User: The target is a YARHG domain-containing protein from Hyphomicrobiales: MRSRNVLMLMGFLGAAGASLAMSAPAYAGVCSDLWVQRNAIYKANGYCFKTSKAINYFGNAGCLYDNAATMPMSGADKSRVLAIKKRERQLGCL
The starting nanobody, with both chains numbered sequentially: DVQLQESGGGLVQAGGSLRLSCAASGSLSDFIAVGWWRQAPGKEREFVARITIFGSTYLADSVKGRFTISIDSAENTLALQMNRLKPEDTAVYYCFALDKDLYWGQGTQVTVSS

A model of the two together, with the target as the first chain:
């Protein structure tokens, strides 16, 4: 799934953008940013990362929870994760 | 290197209140999460509460409704308000700050008598 308007990416914070014909670096940059945003929420909530990419980026110091599905999270944090995942799906990052 | 210093512990009767504070050498807003753990004699350290950089607060089920966690940004201090204390709350309370690494304070003793 691809957005056609980079300028409509402002709706990335709250709305889906239009399809884009994007160069690979720009596309990869947006997906990387969303990945960081989503996993920063997991890190803040004590998630124990499984992949070497996430462990290298965030570390596992002091982590509490091995299962993201059962990890205690506020309603606000759950909503943020869902919105980011929705955006990742729309852009083909997932 | 981050230095954390707890204060406000002491002896209190059951049903009473205490307020713990944690002062940090670096800005608390630079951490992805800050909060409190505790360790009772003979037990493993257990999570109590945290505030995330996103403004969300989390409390362990055992303290929900009784404890409140907050940051005073102007004073750069983390606080734990503990109300309706129970003997089971007796522990050394540790402040923590989390980024890629985990930093701990020295701990402050809280003792709740019956």
């Amino acid at each position: 799934m691809r957005s056609r308007n980079v300028l409509m990416l402002m709706g990335f914070l709250g709305a889906a953008g239009a399809s884009l014909a994007m160069s690979a670096p720009a596309y990869a940059g947006v997906c990387s940013d969303l990945w960081v945003q989503r996993n920063a929420i997991y890190k803040a909530n004590g998630y124990c990362f499984k992949t070497s990419k996430a462990i290298n980026y965030f570390g596992n110091a002091g982590c509490l929870y091995d299962n993201a599905a059962t990890m205690p999270m506020s309603g606000a944090d759950k909503s943020r994760v869902l919105a980011i995942k929705k955006r990742e799906r729309q852009l083909g990052c997932l | 290197d981050v230095q954390l210093q707890e204060s406000g512990g002491g002896l209190v009767q059951a049903g009473g209140s205490l307020r713990l504070s944690c002062a940090a050498s670096g800005s608390l807003s630079d951490f992805i999460a800050v909060g409190w753990w505790r360790q009772a004699p003979g037990k493993e350290r257990e999570f109590v509460a945290r505030i995330t950089i996103f403004g969300s607060t989390y409390l362990a089920d055992s303290v929900k409704g009784r404890f409140t966690i907050s940051i005073d940004s102007a004073e750069n201090t983390l606080a734990l308000q503990m109300n309706r204390l129970k003997p089971e709350d007796t522990a050394v309370y540790y402040c923590f700050a989390l980024d890629k690494d985990l930093y701990w304070g020295q701990g402050t003793q809280v003792t709740v008598s019956s």
Nothing here is measured; all structures and effects on binding are model predictions.

The first variant is p.Ser56Asp + p.Lys100Arg. Binder Ser56 hydrogen-bonds to target Asp77 and Arg80, while Lys100 bonds to the backbone of target Asn56 and rests on Phe58. Is it better, worse or the same?

Reply: Worse, by prediction, with no reliable pose to explain why. The starting design remains the template, meaning the best so far.

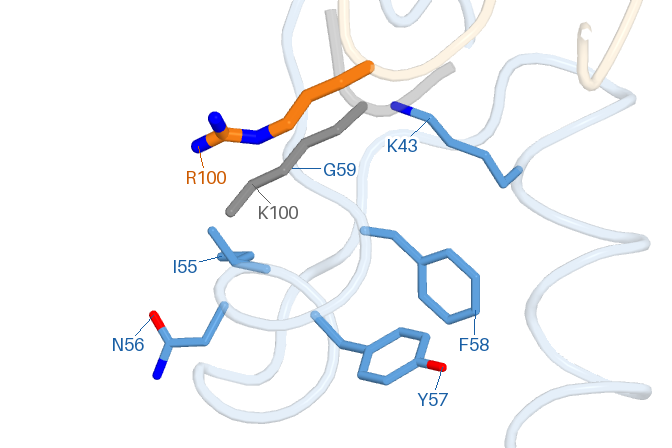
Binder p.Lys100Arg near target Asn56 and Phe58, with the old side chain gray, the new one orange and target residues blue. The close-ups each come from a single predicted structure, whose polar contacts are dashed; the discussion ignores those that don't recur across predictions.

User: In p.Ser56Asp + p.Leu102Ala, the same serine changes along with a CDR3 leucine that touches target Ala61. How well does this bind?

Reply: Less well than the template, the model predicts. Its placement is uncertain, and the edits' effects cannot be separated.

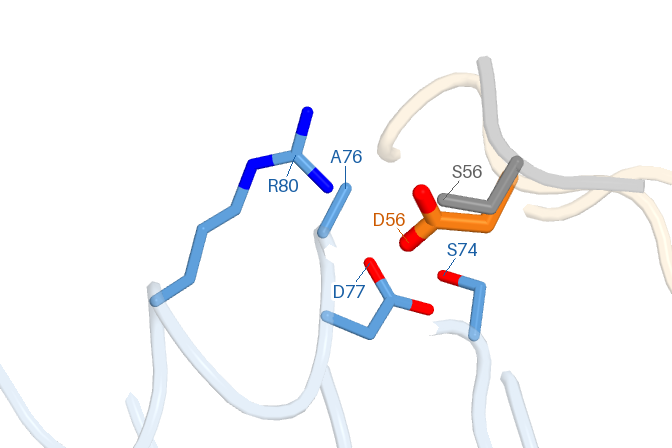
Binder p.Ser56Asp, overlaid on the template pose, near target Asp77 and Arg80.

User: Tag p.Ser56Asp alone, replacing that CDR2 hydroxyl beside target Asp77 and Arg80, as better, worse or tie.

Reply: Worse in the prediction, with no dependable pose. In this template, repulsion from target Asp77 may outweigh attraction to Arg80. This edit could account for both earlier losses.

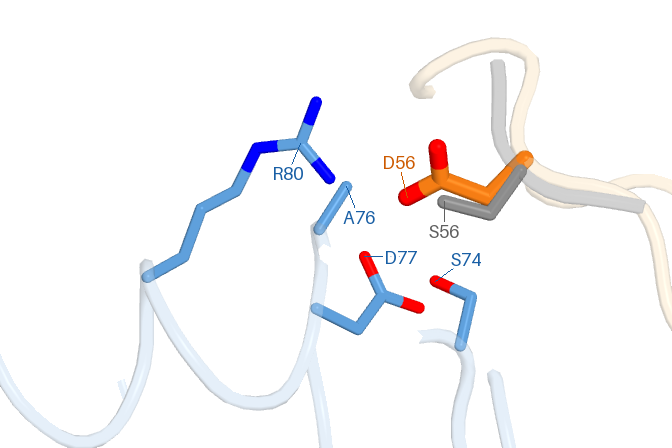
Binder p.Ser56Asp, overlaid on the template pose, near target Ser74, Asp77 and Arg80.

User: Binder Arg50 hydrogen-bonds to target Asn45 and the Ala44 and Asn45 backbone; Leu98 lies against target Lys43. What is expected of p.Arg50Lys + p.Leu98Met?

Reply: Likely impaired binding, and the model cannot place it confidently. Lysine keeps the charge but may not reproduce arginine's spread of hydrogen bonds, though methionine could also be responsible.

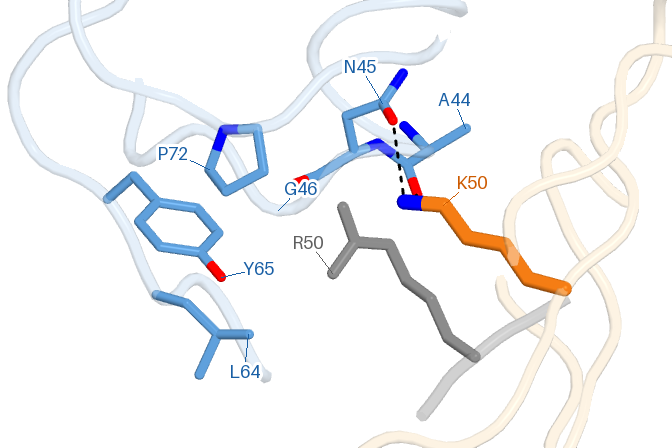
Binder p.Arg50Lys near target Ala44 and Asn45.

User: True or false: p.Leu98Ala + p.Lys100Ser, changing CDR3 residues that meet target Lys43, Asn56 and Phe58, binds less tightly than the template.

Reply: True, as predicted. No clear pose emerges; shortening both side chains plausibly removes useful contact.

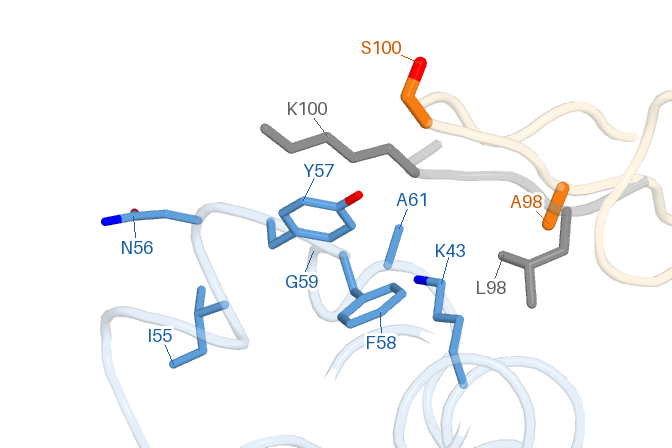
Binder p.Leu98Ala + p.Lys100Ser, overlaid on the template pose, near target Lys43, Asn56 and Phe58.

User: Is p.Lys100Leu, replacing the lysine bonded to the target Asn56 backbone, better, worse or the same?

Reply: Predicted worse, with an unresolved pose. Leucine's side chain cannot donate a hydrogen bond, which suggests that packing alone is insufficient here.

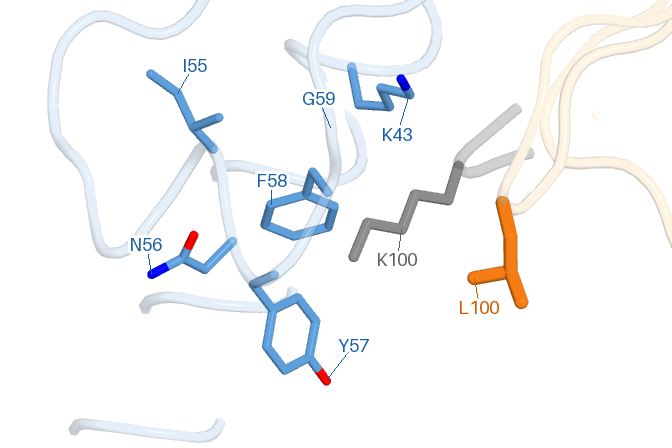
Binder p.Lys100Leu, overlaid on the template pose, near target Asn56 and Phe58.

User: After p.Lys100Glu, at that same contact with target Asn56 and Phe58, how well does the nanobody bind?

Reply: Probably less well, and the model settles on no pose. A carboxylate cannot donate to a backbone carbonyl either, so this position seems to want a long, positive donor.

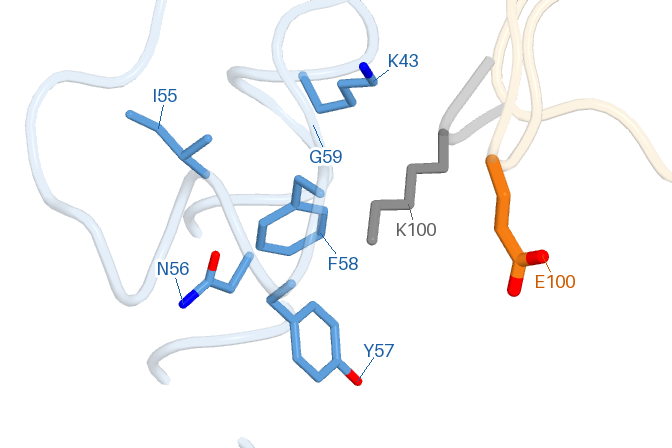
Binder p.Lys100Glu, overlaid on the template pose, near target Lys43 and Asn56.

User: Binder Thr52 sits against target Ala44, and Ser56 bonds to target Asp77 and Arg80. Which tag fits p.Thr52Tyr + p.Ser56Lys?

Reply: Worse, computationally, without a trustworthy pose. Tyrosine might crowd the target helix, or lysine might repel target Arg80.

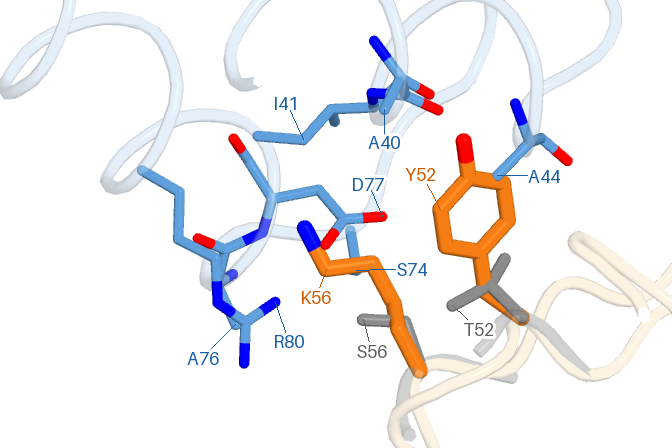
Binder p.Thr52Tyr + p.Ser56Lys, overlaid on the template pose, near target Ala44, Asp77 and Arg80.

User: Binder Phe54 packs against target Ala40, Ile41 and Arg80, and its backbone bonds to Arg80. Report the expected outcome of p.Arg50Lys + p.Phe54Trp, which also changes the arginine at target Asn45.

Reply: Likely impaired, with no firm placement. Both variants carrying p.Arg50Lys lose, which casts suspicion on it without isolating it.

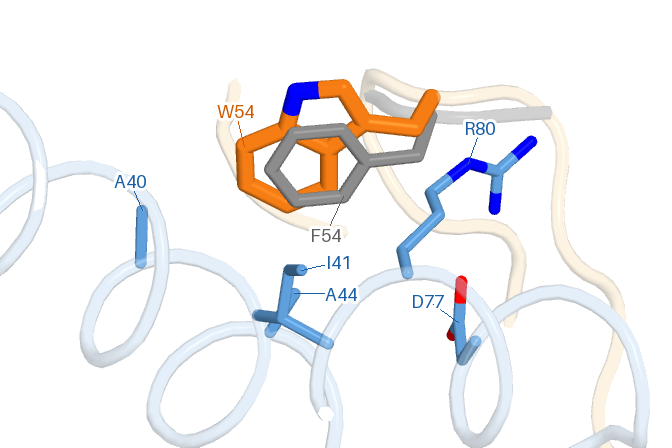
Binder p.Phe54Trp, overlaid on the template pose, near target Ala40, Ile41 and Arg80.

User: True or false: p.Phe54Pro + p.Tyr58Phe weakens binding. It changes that same phenylalanine and a tyrosine that only grazes target Pro72.

Reply: True, according to the model, which finds no convincing pose. Proline removes the aromatic ring and constrains CDR2, making it the likelier cause. The template is still the starting design.

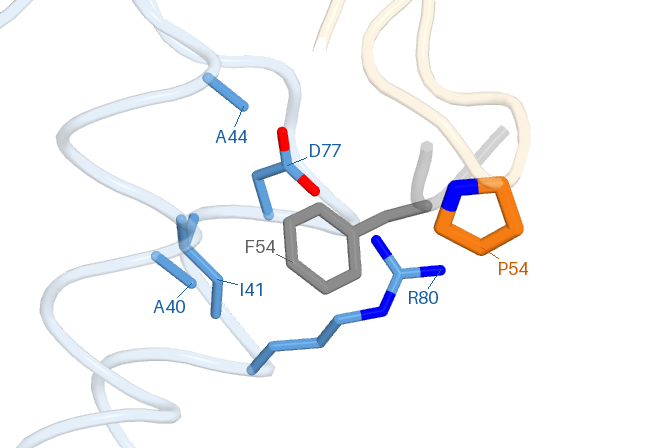
Binder p.Phe54Pro, overlaid on the template pose, near target Ala40, Ile41 and Arg80.

User: Binder Ile32, in CDR1, touches target Ala40, Lys43 and Ala44; Leu98 also touches target Lys43. Is p.Ile32Leu + p.Leu98Asn better, worse or the same?

Reply: Predicted better, so both edits enter the template. Binder Leu32 keeps target Lys43 and Ala44, while Asn98 hydrogen-bonds to the target Ala61 backbone. Binder Arg50 loses its bond to target Ala44. An amide suits exposed loop backbone, which may explain the gain, though neither edit is isolated.

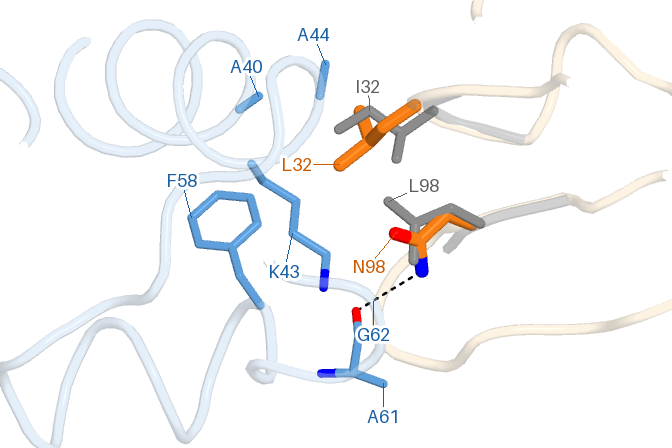
Binder p.Ile32Leu + p.Leu98Asn near target Lys43, Ala44 and Ala61.

User: The backbone of binder Asp99 hydrogen-bonds to target Lys43. How well does p.Asp99Gly bind?

Reply: Far less well, by prediction, with no reliable pose. Glycine retains the backbone atoms, so the contact alone doesn't explain this; added flexibility may unsettle CDR3.

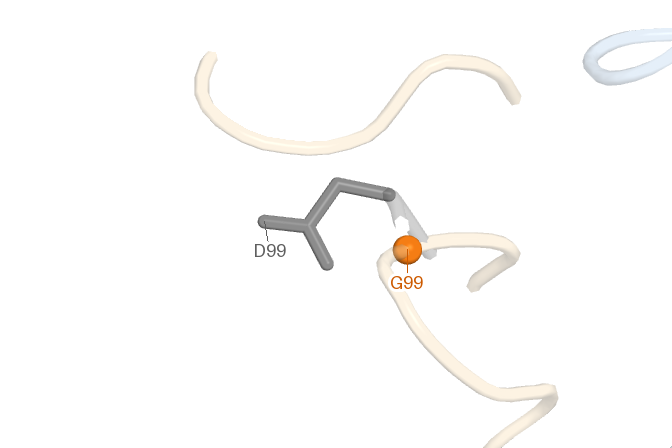
Binder p.Asp99Gly, with no target residue close enough to be drawn.

User: Binder Tyr58 now rests on target Pro72, and Leu102 on target Ala61 and Gly62. Tag p.Tyr58Asp + p.Leu102Pro.

Reply: Far worse in the model, and the pose is uncertain. Aspartate gives up nonpolar surface and proline may distort CDR3; either could be responsible.

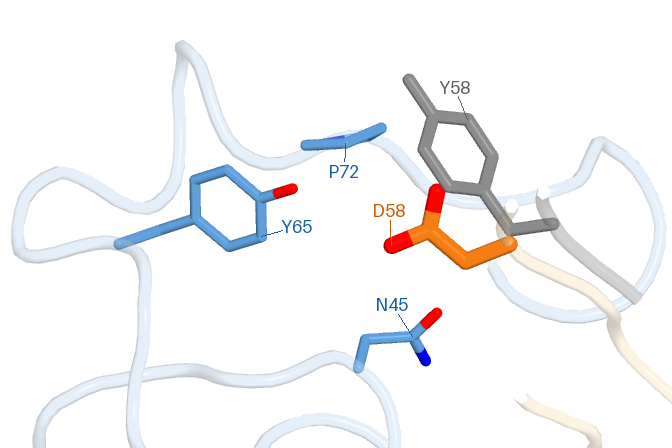
Binder p.Tyr58Asp near target Asn45, Tyr65 and Pro72.

User: Binder Thr52 touches target Ala44, and Phe54 covers target Ala40, Ile41, Ala44 and Arg80. What is expected of p.Thr52Gln + p.Phe54Trp?

Reply: Likely severely impaired, with no dependable pose. Enlarging both neighbours may overfill the space against the target helix.

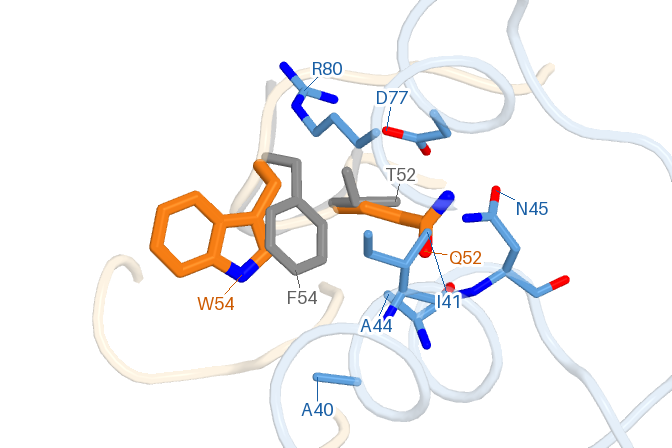
Binder p.Thr52Gln + p.Phe54Trp, overlaid on the template pose, near target Ile41, Ala44 and Arg80.

User: Binder Ala33 contacts target Ala44, while Lys100 still meets target Asn56 and Phe58. True or false: p.Ala33Val + p.Lys100Arg binds less tightly.

Reply: False; it is predicted to bind more tightly and becomes the template. Binder Val33 stays on target Ala44, and Arg100 keeps the bond to the target Asn56 backbone while packing against Gly59 instead of Phe58. Binder Ser56 loses a bond to target Ser74. Valine may fill space better and arginine remains a long, positive donor, but the credit cannot be divided.

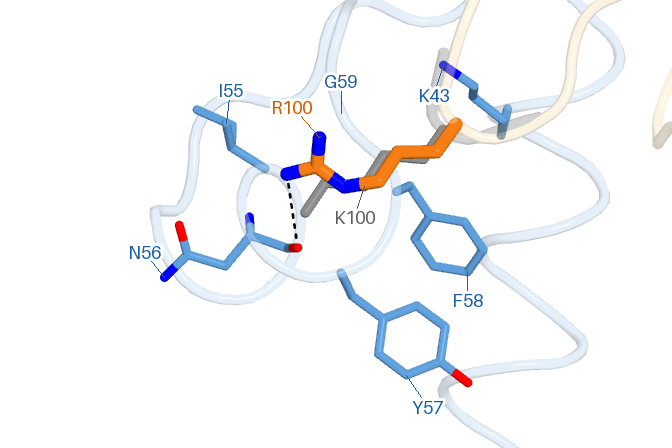
Binder p.Lys100Arg near target Asn56, Phe58 and Gly59.

User: Is p.Phe54Trp alone better, worse or the same? The phenylalanine touches target Ala40, Ile41 and Arg80, with a backbone bond to Arg80.

Reply: Better, the model predicts, and it is carried forward. Binder Trp54 covers target Ala40, Ile41 and Ala44, giving up the Arg80 contacts. Binder Leu32 regains target Ala40, and Asn98 picks up its bond to the target Ala61 backbone again. The broader ring probably suits this nonpolar patch, so its earlier losses may reflect the accompanying edits or the older templates.

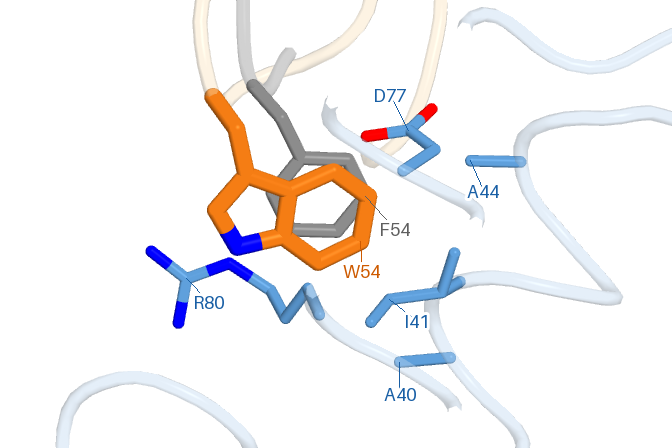
Binder p.Phe54Trp near target Ala40, Ile41 and Ala44.

User: Binder Thr52 lies against target Ala44, and Asp101 just brushes target Ala61. How well does p.Thr52Met + p.Asp101Arg bind?

Reply: Probably far less well, and the model cannot place it reliably. Methionine may be too large, though reversing a charge in CDR3 could also matter.

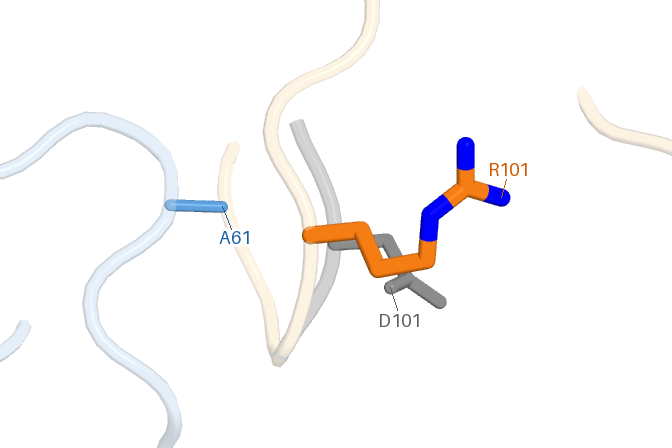
Binder p.Asp101Arg, overlaid on the template pose, near target Ala61.

User: Tag p.Thr52Leu, a single edit at that contact with target Ala44.

Reply: Predicted far worse. Binder Leu52 still touches target Ala44, and Trp54 gains a bond to target Asp77, while Leu32 loses target Ala40. These shifts hardly explain so large a drop. Every larger residue tried here appears in a losing variant, suggesting that threonine's compact shape or hydroxyl matters.

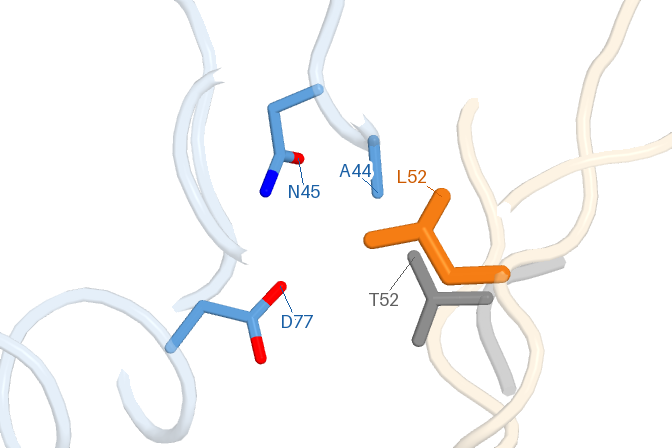
Binder p.Thr52Leu near target Ala44, Asn45 and Asp77.

User: Binder Ser56 now bonds to target Asp77, and Tyr58 packs against target Pro72. Report the expected outcome of p.Ser56Asp + p.Tyr58Leu.

Reply: Likely improved, and both edits join the template. Binder Asp56 forms a salt bridge with target Arg80 and a hydrogen bond with Ser74, despite lying against the like-charged Asp77. Binder Leu58 rests on target Ser74. Target Asp77 gains a salt bridge with binder Arg50, plus packing and a hydrogen bond with Trp54. In exchange, binder Leu32 leaves target Ala44, and Arg50 loses its packing on target Asn45 and its bond to the Pro72 backbone.

Binder Arg50 may now offset the repulsion between the aspartates. Since p.Ser56Asp alone is unfavorable in the starting design, its value probably depends on Leu58 or the accumulated edits.

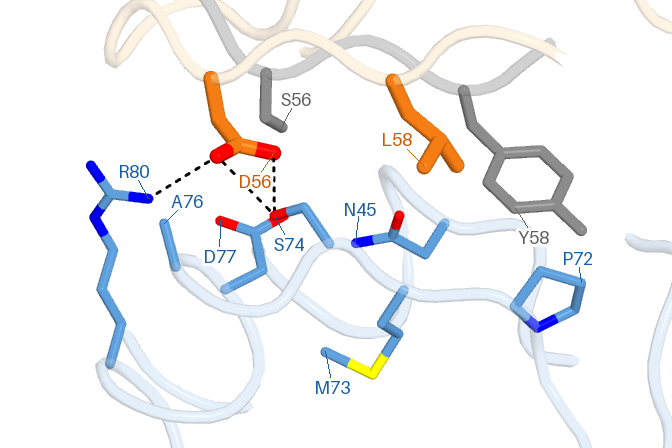
Binder p.Ser56Asp + p.Tyr58Leu near target Ser74, Asp77 and Arg80.

User: Which design is best overall, and what does this target want?

Reply: The best carries p.Ile32Leu + p.Ala33Val + p.Phe54Trp + p.Ser56Asp + p.Tyr58Leu + p.Leu98Asn + p.Lys100Arg. It is predicted to bind far better than the start, with a confidently modelled interface.

Its sequence is: DVQLQESGGGLVQAGGSLRLSCAASGSLSDFLVVGWWRQAPGKEREFVARITIWGDTLLADSVKGRFTISIDSAENTLALQMNRLKPEDTAVYYCFANDRDLYWGQGTQVTVSS

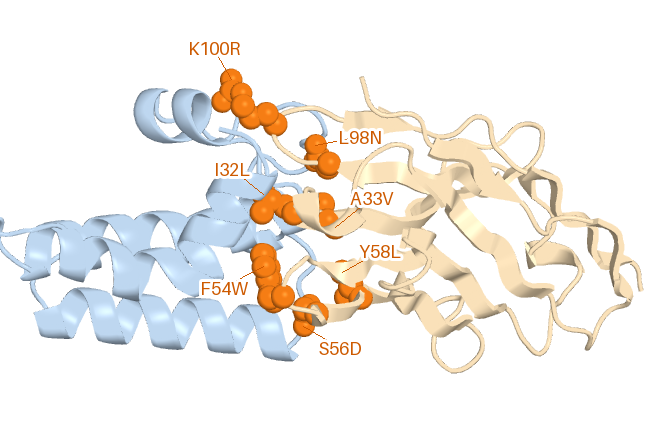
The final complex, with the target pale blue, the binder pale orange and side chains differing from the start as orange spheres.

The predictions favor nonpolar cover for the target helix bearing Ala40, Ile41, Lys43 and Ala44: a broad aromatic at binder position 54, aliphatic residues at 32 and 33, and compact Thr52 kept alongside. Around target Asp77 and Arg80, they favor complementary charges from binder Arg50 and Asp56, accompanied by Leu58.

In CDR3, they favor side chains that donate hydrogen bonds to the target backbone, with Asn98 reaching target Ala61 and Arg100 reaching target Ile55 and Asn56. Binder Asp99 holds target Lys43 through its backbone, while Leu102 and framework Trp37 cover target Gly62 and Leu64, respectively.

They disfavor larger residues at binder position 52, glycine at 99, leucine or glutamate at 100, and aspartate at 56 without supporting changes. Lysine at 50 and proline at 54 or 102 also look risky, though each appears only in paired edits.